# Exploring an antibody interface with DNA ligase

The target is DNA ligase from an Actinomycetes bacterium, possibly just one domain of it. The site spans its N-terminal stretch, a lysine-bearing loop and neighbouring strands, loops and helices.

Target sequence: MTEDKPAHEGEQLFTGLTFVLTGTLVDMTRADATALIEALGGKVSGSVSKKTSYVVAGAEAGSKLEKARQLGVAILTEDQFKELAKK

The binder is an antibody Fv with heavy (VH) and light (VL) chains.

Starting design: VH: QVQLVQSGAEVKKPGASVKVSCKASGYSVIFYRISWVRQAPGQGIEWMGWIMMYNGQTNYAQKVQGRVTMTTDRSTSTAYMDLRSLRSDDTAVYYCARDLLITDPSLPGLYALAVWGQGTTVTVSS VL: DVVMTQSPLSLPVTLGQPASISCRSSQSVLADDGDNYLNWFQQRPGQSPRRLIYKASNRSSGVPDRFSGSGSGTDFTLKISRVEAEDVGFYYCMQDLYATPTFGGGTKVEIK

Predicted starting complex, target first:
Amino acid sequence: MTEDKPAHEGEQLFTGLTFVLTGTLVDMTRADATALIEALGGKVSGSVSKKTSYVVAGAEAGSKLEKARQLGVAILTEDQFKELAKK
Amino acid sequence: QVQLVQSGAEVKKPGASVKVSCKASGYSVIFYRISWVRQAPGQGIEWMGWIMMYNGQTNYAQKVQGRVTMTTDRSTSTAYMDLRSLRSDDTAVYYCARDLLITDPSLPGLYALAVWGQGTTVTVSS
Amino acid sequence: DVVMTQSPLSLPVTLGQPASISCRSSQSVLADDGDNYLNWFQQRPGQSPRRLIYKASNRSSGVPDRFSGSGSGTDFTLKISRVEAEDVGFYYCMQDLYATPTFGGGTKVEIK
Repeated sequence: MTEDKPAHEGEQLFTGLTFVLTGTLVDMTRADATALIEALGGKVSGSVSKKTSYVVAGAEAGSKLEKARQLGVAILTEDQFKELAKK
Repeated sequence: QVQLVQSGAEVKKPGASVKVSCKASGYSVIFYRISWVRQAPGQGIEWMGWIMMYNGQTNYAQKVQGRVTMTTDRSTSTAYMDLRSLRSDDTAVYYCARDLLITDPSLPGLYALAVWGQGTTVTVSS
Repeated sequence: DVVMTQSPLSLPVTLGQPASISCRSSQSVLADDGDNYLNWFQQRPGQSPRRLIYKASNRSSGVPDRFSGSGSGTDFTLKISRVEAEDVGFYYCMQDLYATPTFGGGTKVEIK
């Protein structure tokens, strides 16, 4: 199938998306963010790779943010992540 | 049907600016990036940058850094590429292409520049 | 930036015969995840580029099985097992492992 349906058009918002969390989030713990992502059909990885859809960067984000820049992976603030999750 | 439709051809003088549009349809644009590339006559393909449709985050090629601005309008699902201080060697066909964001290996065909616009010819001459 | 070198630059072929295009990168495009982020594009005369192969060896949907990709690390090959008239045009490799994607200089395929 050419141009398969985007994963978010299936049953769950984040189907097919992989997230990496880095730094300290203000409004939730990393565990809370992980649970939210997984409830929406997404995956959380501990390391940034080319397969990463988004890096969610909290305060004092470090080497994972630098890896995201090196690989050209999209970066979300915590607020942008929360807004995306409500879609 | 996934489609990218670009604005029409432009003729410019050196020192001017050009703004090319790329209107997306047939998919939810906020989950994807739009890459811009160009191809000078008889030459290969050069990547210029990408923009994330959701939040406007950009990544520009070094060669055009400082002269390019990419923007989006989510209400119209349109990406824009504005190239300033044009030179004759900016003469090229400019393409937009949908860029990778979905990483599930069971969804083949969604990686790297699978969908392209029709191209916009920009001619810069005195 | 990663330099992508294609050979040959021009490839005249006889209809029905195989064709092979080489692409070499100045840095490895094999990622930590085990995938090679190397793509092949076809550009027919007067058309936009069309992706043929992604991640070194995966055919895009709708691409005939006479096209295949192989290789790893820094050396990659696109093969057309039996060239058809519609295969005339330019072929480009492209790496997208790093923040700045880069293309090879292209290979012109033409019928003798």

All structures and binding effects here are computed predictions, with no experimental measurements behind them. Numbering is sequential along each chain. Each variant is built on and compared with the template, meaning the best design so far.

## 1. VL L97->A

Q: VL L97, in CDR-L3, only grazes target K50 and L71. Claim: the alanine variant and the template bind about equally. True or false?

A: False; the variant is predicted to bind better and becomes the template. Alanine grazes the same residues, so the contacts do not explain the gain.

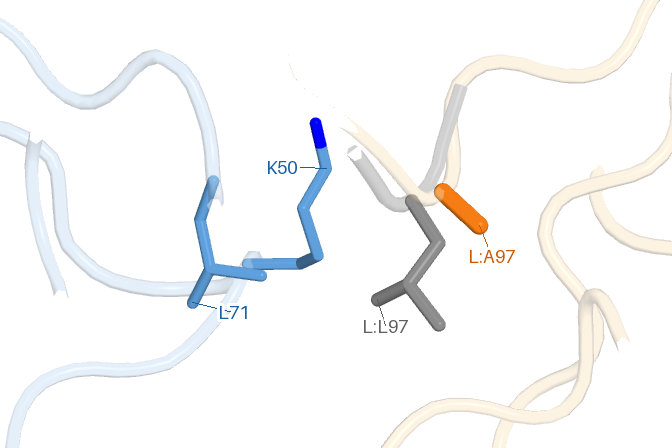
VL L97->A beside target K50 and L71, with the old side chain gray, the new one orange and target residues blue. These views use one predicted model apiece and draw its polar contacts as dashes; the description keeps to bonds found in a majority of the models.

## 2. VL D35->S

Q: VL D35, in CDR-L1, forms a salt bridge with target K51. Could serine cost the binder some grip?

A: Yes, the predicted grip loosens greatly, and the template stays. No reliable binding arrangement emerges. Serine is shorter and uncharged, suggesting that pairing a negative charge with this lysine matters.

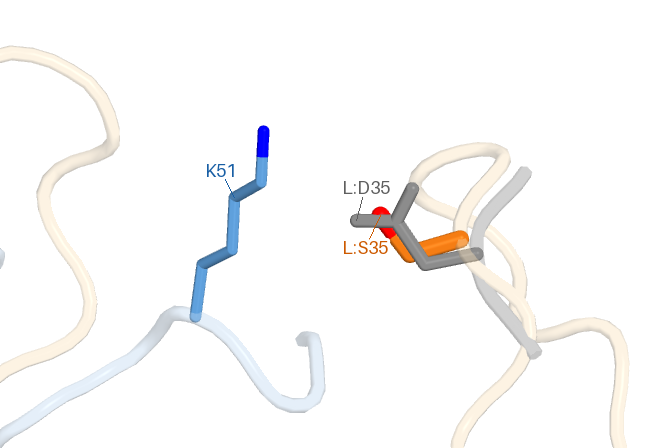
VL D35->S beside target K51.

## 3. VH Y54->K / VL D33->Y

Q: VH Y54, in CDR-H2, lies against target L76, Q80, E83 and L84, hydrogen bonding to E83 and the backbones of Q80 and L84. VL D33, in CDR-L1, rests against target K51. My colleague expects these mutations to weaken binding. Do you agree?

A: Yes, predicted binding is far weaker, and the template stays. The complex cannot be modelled with confidence. Removing an acid beside target K51 may contribute, but either mutation could be responsible.

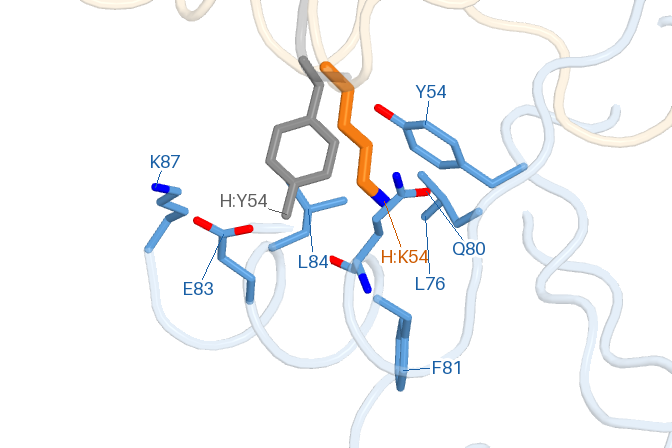
VH Y54->K, laid onto the template's pose, near target L76, Q80, E83 and L84.

## 4. VH Y54->G

Q: Glycine removes the VH Y54 side chain that meets target L76, Q80, E83 and L84. Claim: binding stays about equal. True or false?

A: False; predicted binding is far better, and this becomes the template. VH G54 only brushes target Y54 and L84, but the pose shifts. VH I30 leaves target K87 for the hydrophobic L13, F14 and L17, while VH F31 loses target L13 and F14. Removing the bulky ring may let the neighbouring loop settle more favorably.

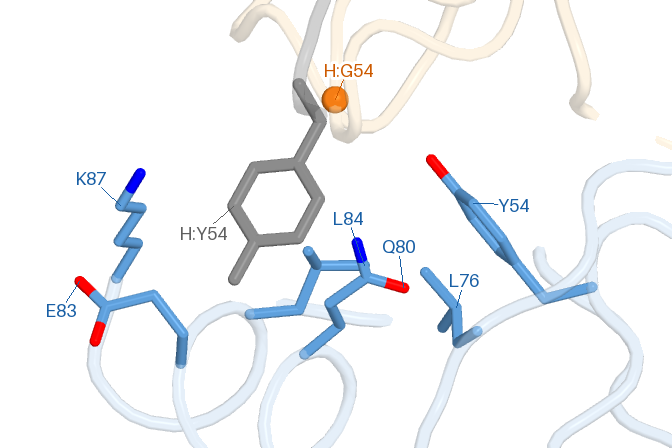
VH Y54->G near target Y54, L76, Q80, E83 and L84.

## 5. VH P108->W

Q: VH P108, in CDR-H3, makes faint contact with target T2. Could tryptophan loosen the binder's grip?

A: Yes, the modelled grip is much looser, so proline stays. Tryptophan lies against target K51. VH F31 and I102 gain hydrophobic contacts, but VH I30 loses target L13, F14 and L17. The new packing apparently fails to repay that rearrangement.

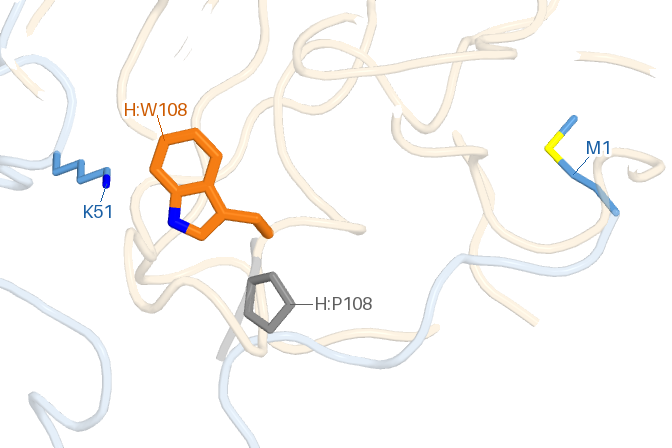
VH P108->W with target M1 and K51.

## 6. VL D33->G

Q: VL D33 sits against target K51. Is my colleague right that the glycine variant binds more poorly?

A: Yes, far more poorly in the prediction, so aspartate stays. No dependable pose is found. Glycine removes both packing and negative charge beside the lysine, and may also make CDR-L1 too flexible.

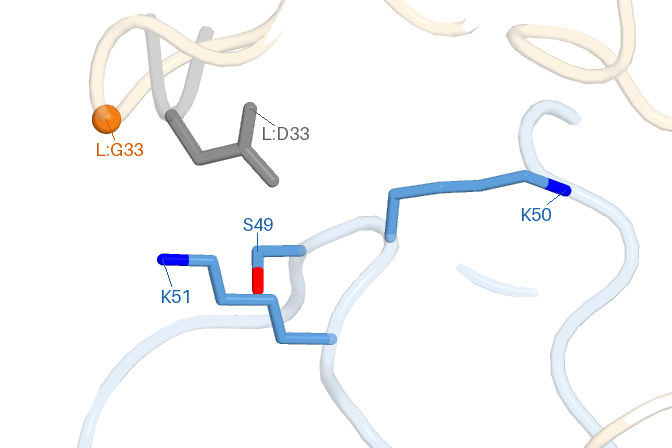
VL D33->G beside target S49, K50 and K51.

## 7. VH D104->Q

Q: VH D104, in CDR-H3, lightly touches target G16 in this template. Claim: glutamine binds about equally well. True or false?

A: False; computed binding is worse, and the template is kept. Glutamine packs more fully against target G16, so this contact does not explain the loss.

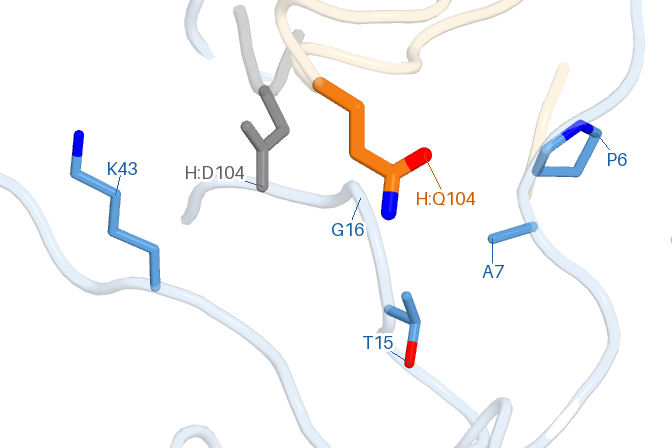
VH D104->Q near target T15, G16 and K43.

## 8. VH A114->L / VL A97->L

Q: VH A114, in CDR-H3, skims target E3, while VL A97 skims target K50 and L71. Could leucine at both positions cost some grip?

A: No, the predicted grip stays about as before, and the template is unchanged. VH L114 finds no lasting contact, while the restored VL L97 rests against target K50. Since alanine was preferred in variant 1, opposing effects may cancel here, but VH A114->L is not tested alone.

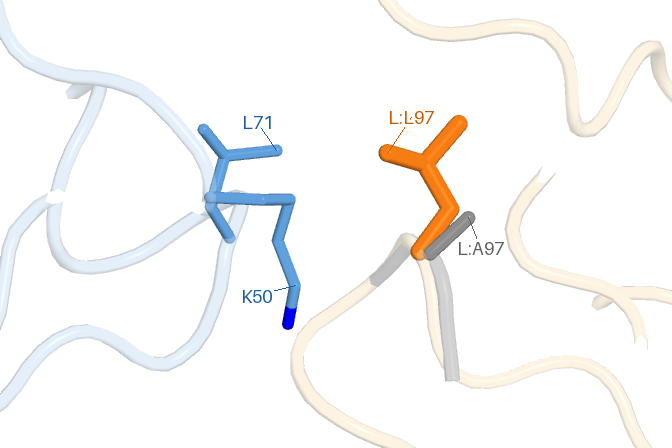
VL A97->L beside target K50 and L71.

## 9. VL Y37->W

Q: VL Y37, in CDR-L1, lies against target K50. My colleague thinks tryptophan will bind more poorly. What is your opinion?

A: The prediction supports your colleague by a wide margin, so tyrosine stays. Tryptophan touches both target K50 and K51, but VH I30 loses target L17. The larger ring may nudge the binder out of its fit elsewhere.

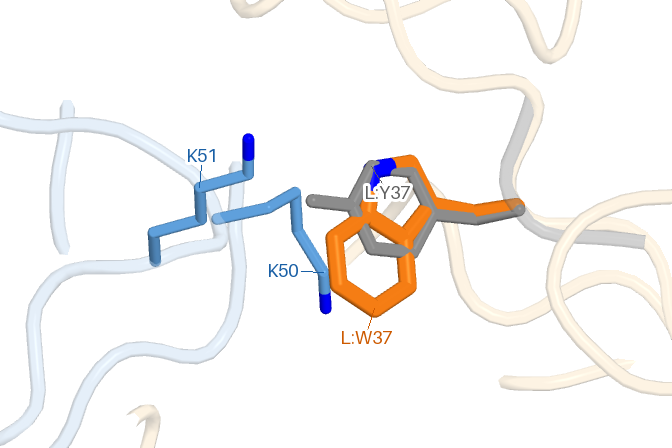
VL Y37->W beside target K50 and K51.

## 10. VL A99->P

Q: VL A99, in CDR-L3, shares a backbone-to-backbone hydrogen bond with target Q70. Claim: proline leaves binding about equal. True or false?

A: False; predicted binding is far worse, and alanine stays. The binder's placement becomes uncertain. Proline lacks an amide hydrogen and restricts backbone shape, either of which could disrupt that bond.

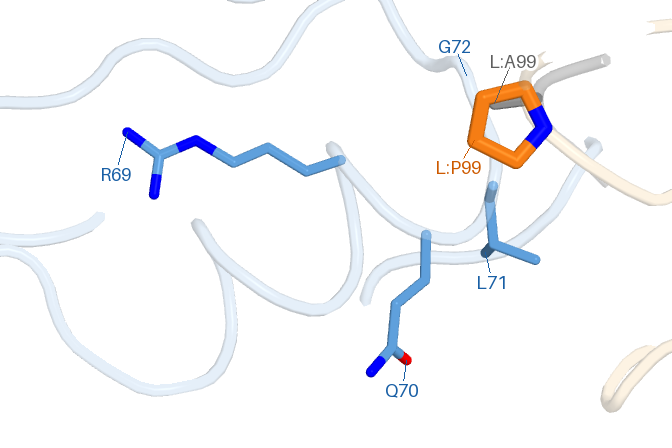
VL A99->P near target R69, Q70, L71 and G72.

## 11. VH Y27->K / VH D104->L

Q: VH Y27, in CDR-H1, hydrogen bonds to the target E3 backbone and leans on target P6. VH D104 grazes target G16. Could these mutations cost some grip?

A: Yes, the computed grip weakens sharply, and neither is kept. There is no trustworthy pose to inspect. Losing the aromatic ring against target P6 is a plausible cause, but the two effects cannot be separated.

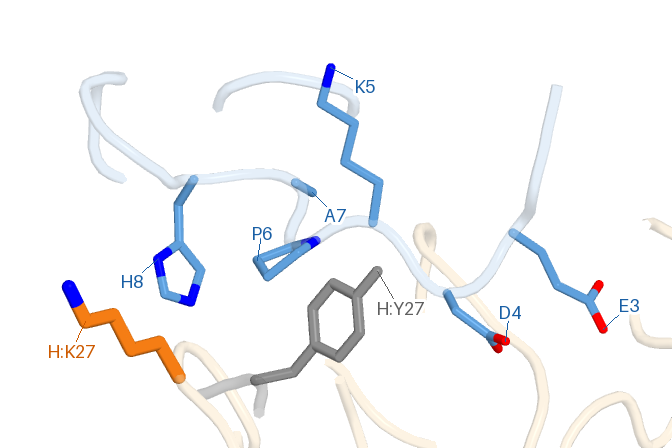
VH Y27->K, laid onto the template's pose, near target E3, D4 and P6.

## 12. VH G54->L / VL A99->P

Q: VH G54 brushes target Y54 and L84, and VL A99 bonds to the target Q70 backbone. Does this variant bind more poorly, as my colleague suspects?

A: Yes, predicted binding is much poorer, and the template stays. No convincing complex forms in the model. Proline alone was similarly damaging, so this says little about leucine at VH position 54.

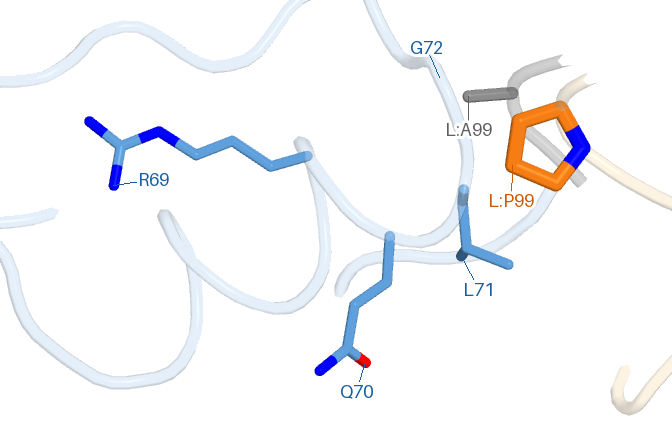
VL A99->P beside target R69, Q70, L71 and G72.

## 13. VH Y111->F / VL D35->I

Q: VH Y111, in CDR-H3, rests against target K50, and VL D35 pairs with target K51. Claim: this variant and the template bind about equally. True or false?

A: False; it is predicted to bind far worse and is dropped. Its pose is unresolved. Losing the salt bridge would fit variant 2, although removing the tyrosine hydroxyl may also matter.

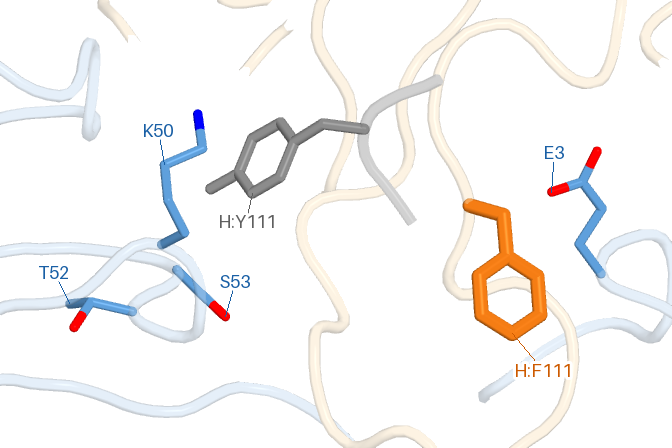
VH Y111->F, laid onto the template's pose, near target K50, T52 and S53.

## 14. VH F31->K / VH G109->E

Q: VH F31, in CDR-H1, contacts target H8 and L17, while VH G109, in CDR-H3, has no consistent target partner. Could these charged replacements loosen the grip?

A: No, the predicted grip tightens, and both enter the template. VH K31 retains contact with target L17 and hydrogen bonds to the target T15 backbone, while VH E109 remains unengaged. Target D4 gains a salt bridge with VH R98 and packing from VH Y27 and V115. Lysine's nonpolar stem and polar tip may suit this spot, but neither mutation can be credited alone.

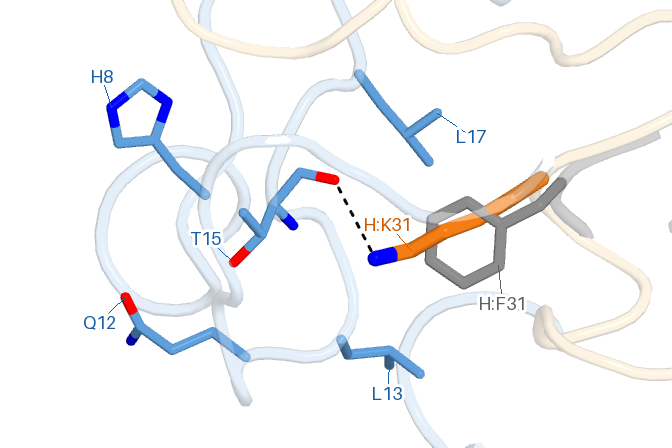
VH F31->K near target H8, T15 and L17.

## 15. VL D32->Q / VL D33->E

Q: In CDR-L1, VL D32 forms a salt bridge with target K67, and VL D33 touches target K51. My colleague expects poorer binding from this variant. Would you?

A: No, predicted binding is comparable, and the template stays. VL Q32 scarcely reaches target K67, while VL E33 keeps contact with target K51. VH Y27 loses packing with target D4 and P6, and VH R98 loses its bridge to target D4. These interactions may be dispensable, or glutamate may compensate for them.

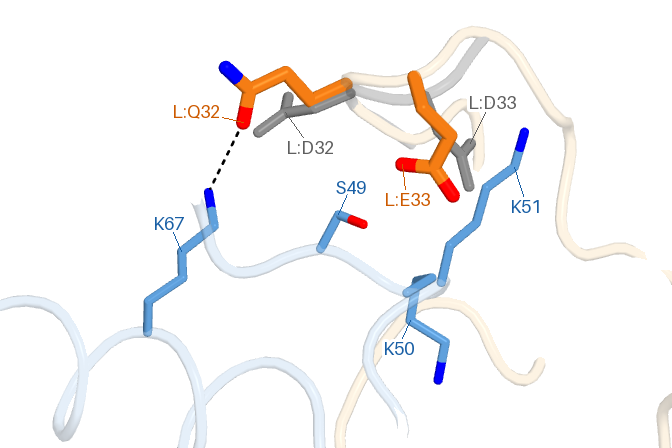
VL D32->Q / VL D33->E near target K50, K51 and K67.

## 16. VH Y27->I

Q: VH Y27 now lies against target D4 and P6 and hydrogen bonds to the D4 backbone. Claim: isoleucine binds about equally well. True or false?

A: False; modelled binding is worse, so tyrosine stays. Isoleucine makes no persistent target contact. VH W50 and N55 also lose contacts, though VH K31 and M52 gain some. The shorter, nonpolar side chain probably cannot replace tyrosine's reach and hydrogen bonding.

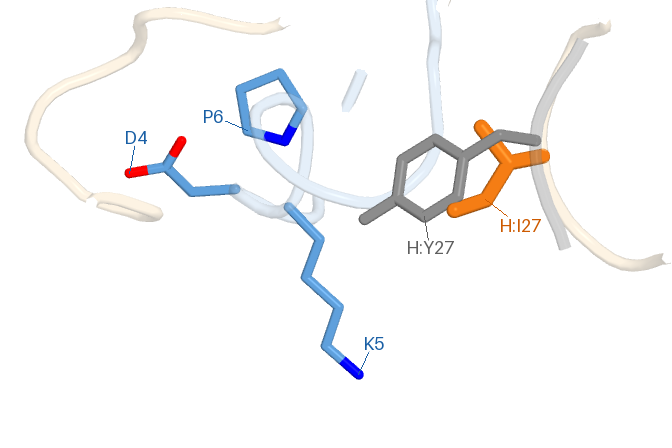
VH Y27->I beside target D4, K5 and P6.

## 17. VL S60->K

Q: VL S60, in CDR-L2, just reaches target E3. Could lysine cost the binder some grip?

A: Yes, the predicted grip loosens greatly, and serine stays. Lysine forms no stable contact despite the nearby acid. VH Y27 loses packing with target D4 and P6, and VH I30 loses target L17, while VH K31 and M52 gain contacts. These distant losses may matter, but why lysine causes them is unclear.

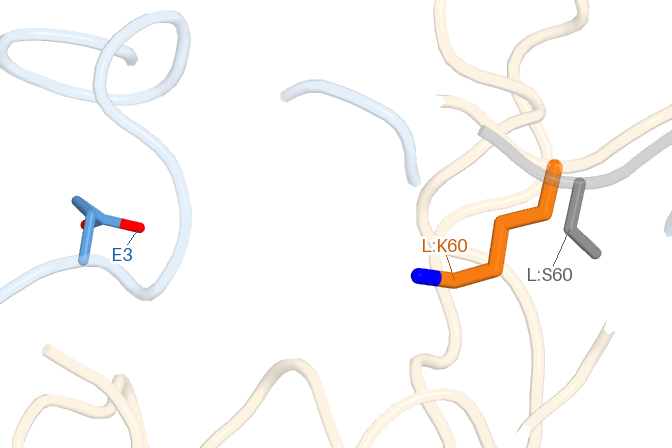
VL S60->K beside target E3.

## The resulting design

The best design is variant 14, carrying VH F31->K / VH Y54->G / VH G109->E / VL L97->A. It is predicted to bind far better than the start, with a confidently modelled interface.

Final design: VH: QVQLVQSGAEVKKPGASVKVSCKASGYSVIKYRISWVRQAPGQGIEWMGWIMMGNGQTNYAQKVQGRVTMTTDRSTSTAYMDLRSLRSDDTAVYYCARDLLITDPSLPELYALAVWGQGTTVTVSS VL: DVVMTQSPLSLPVTLGQPASISCRSSQSVLADDGDNYLNWFQQRPGQSPRRLIYKASNRSSGVPDRFSGSGSGTDFTLKISRVEAEDVGFYYCMQDAYATPTFGGGTKVEIK

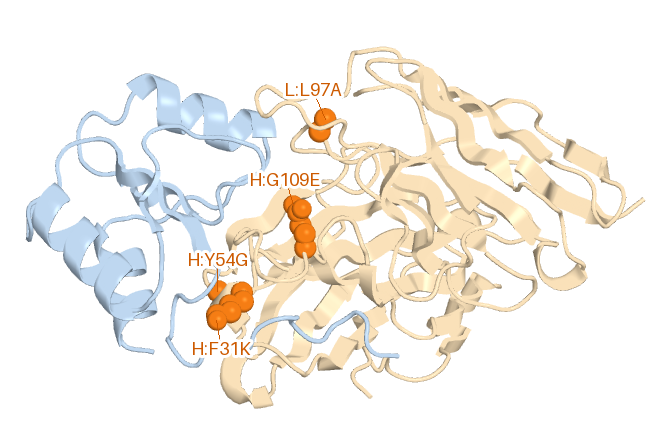
The final complex, with the target pale blue, the binder pale orange and side chains that differ from the start as orange spheres.

## What this target wants

The predictions favor acidic side chains beside target K51: aspartate at VL 35, and aspartate or possibly glutamate at VL 33. Beside target K50, they prefer tyrosine to tryptophan at VL 37. The salt bridge from VL D32 to target K67 appears more negotiable.

In VH, they favor glycine over tyrosine at position 54, with hydrophobic VH I30 seated against target L13, F14 and L17. They also favor VH Y27 against target D4 and P6, and VH K31 and E109 taken together. VH T103 hydrogen bonds to target G16, T18 and K51, though its importance is untested.

The predictions argue against removing the acids near target K51, placing proline at VL 99 where the backbone meets target Q70, or introducing VH Q104, VH W108 or VL K60. They favor preserving the fit of the whole interface over adding bulk for a local contact.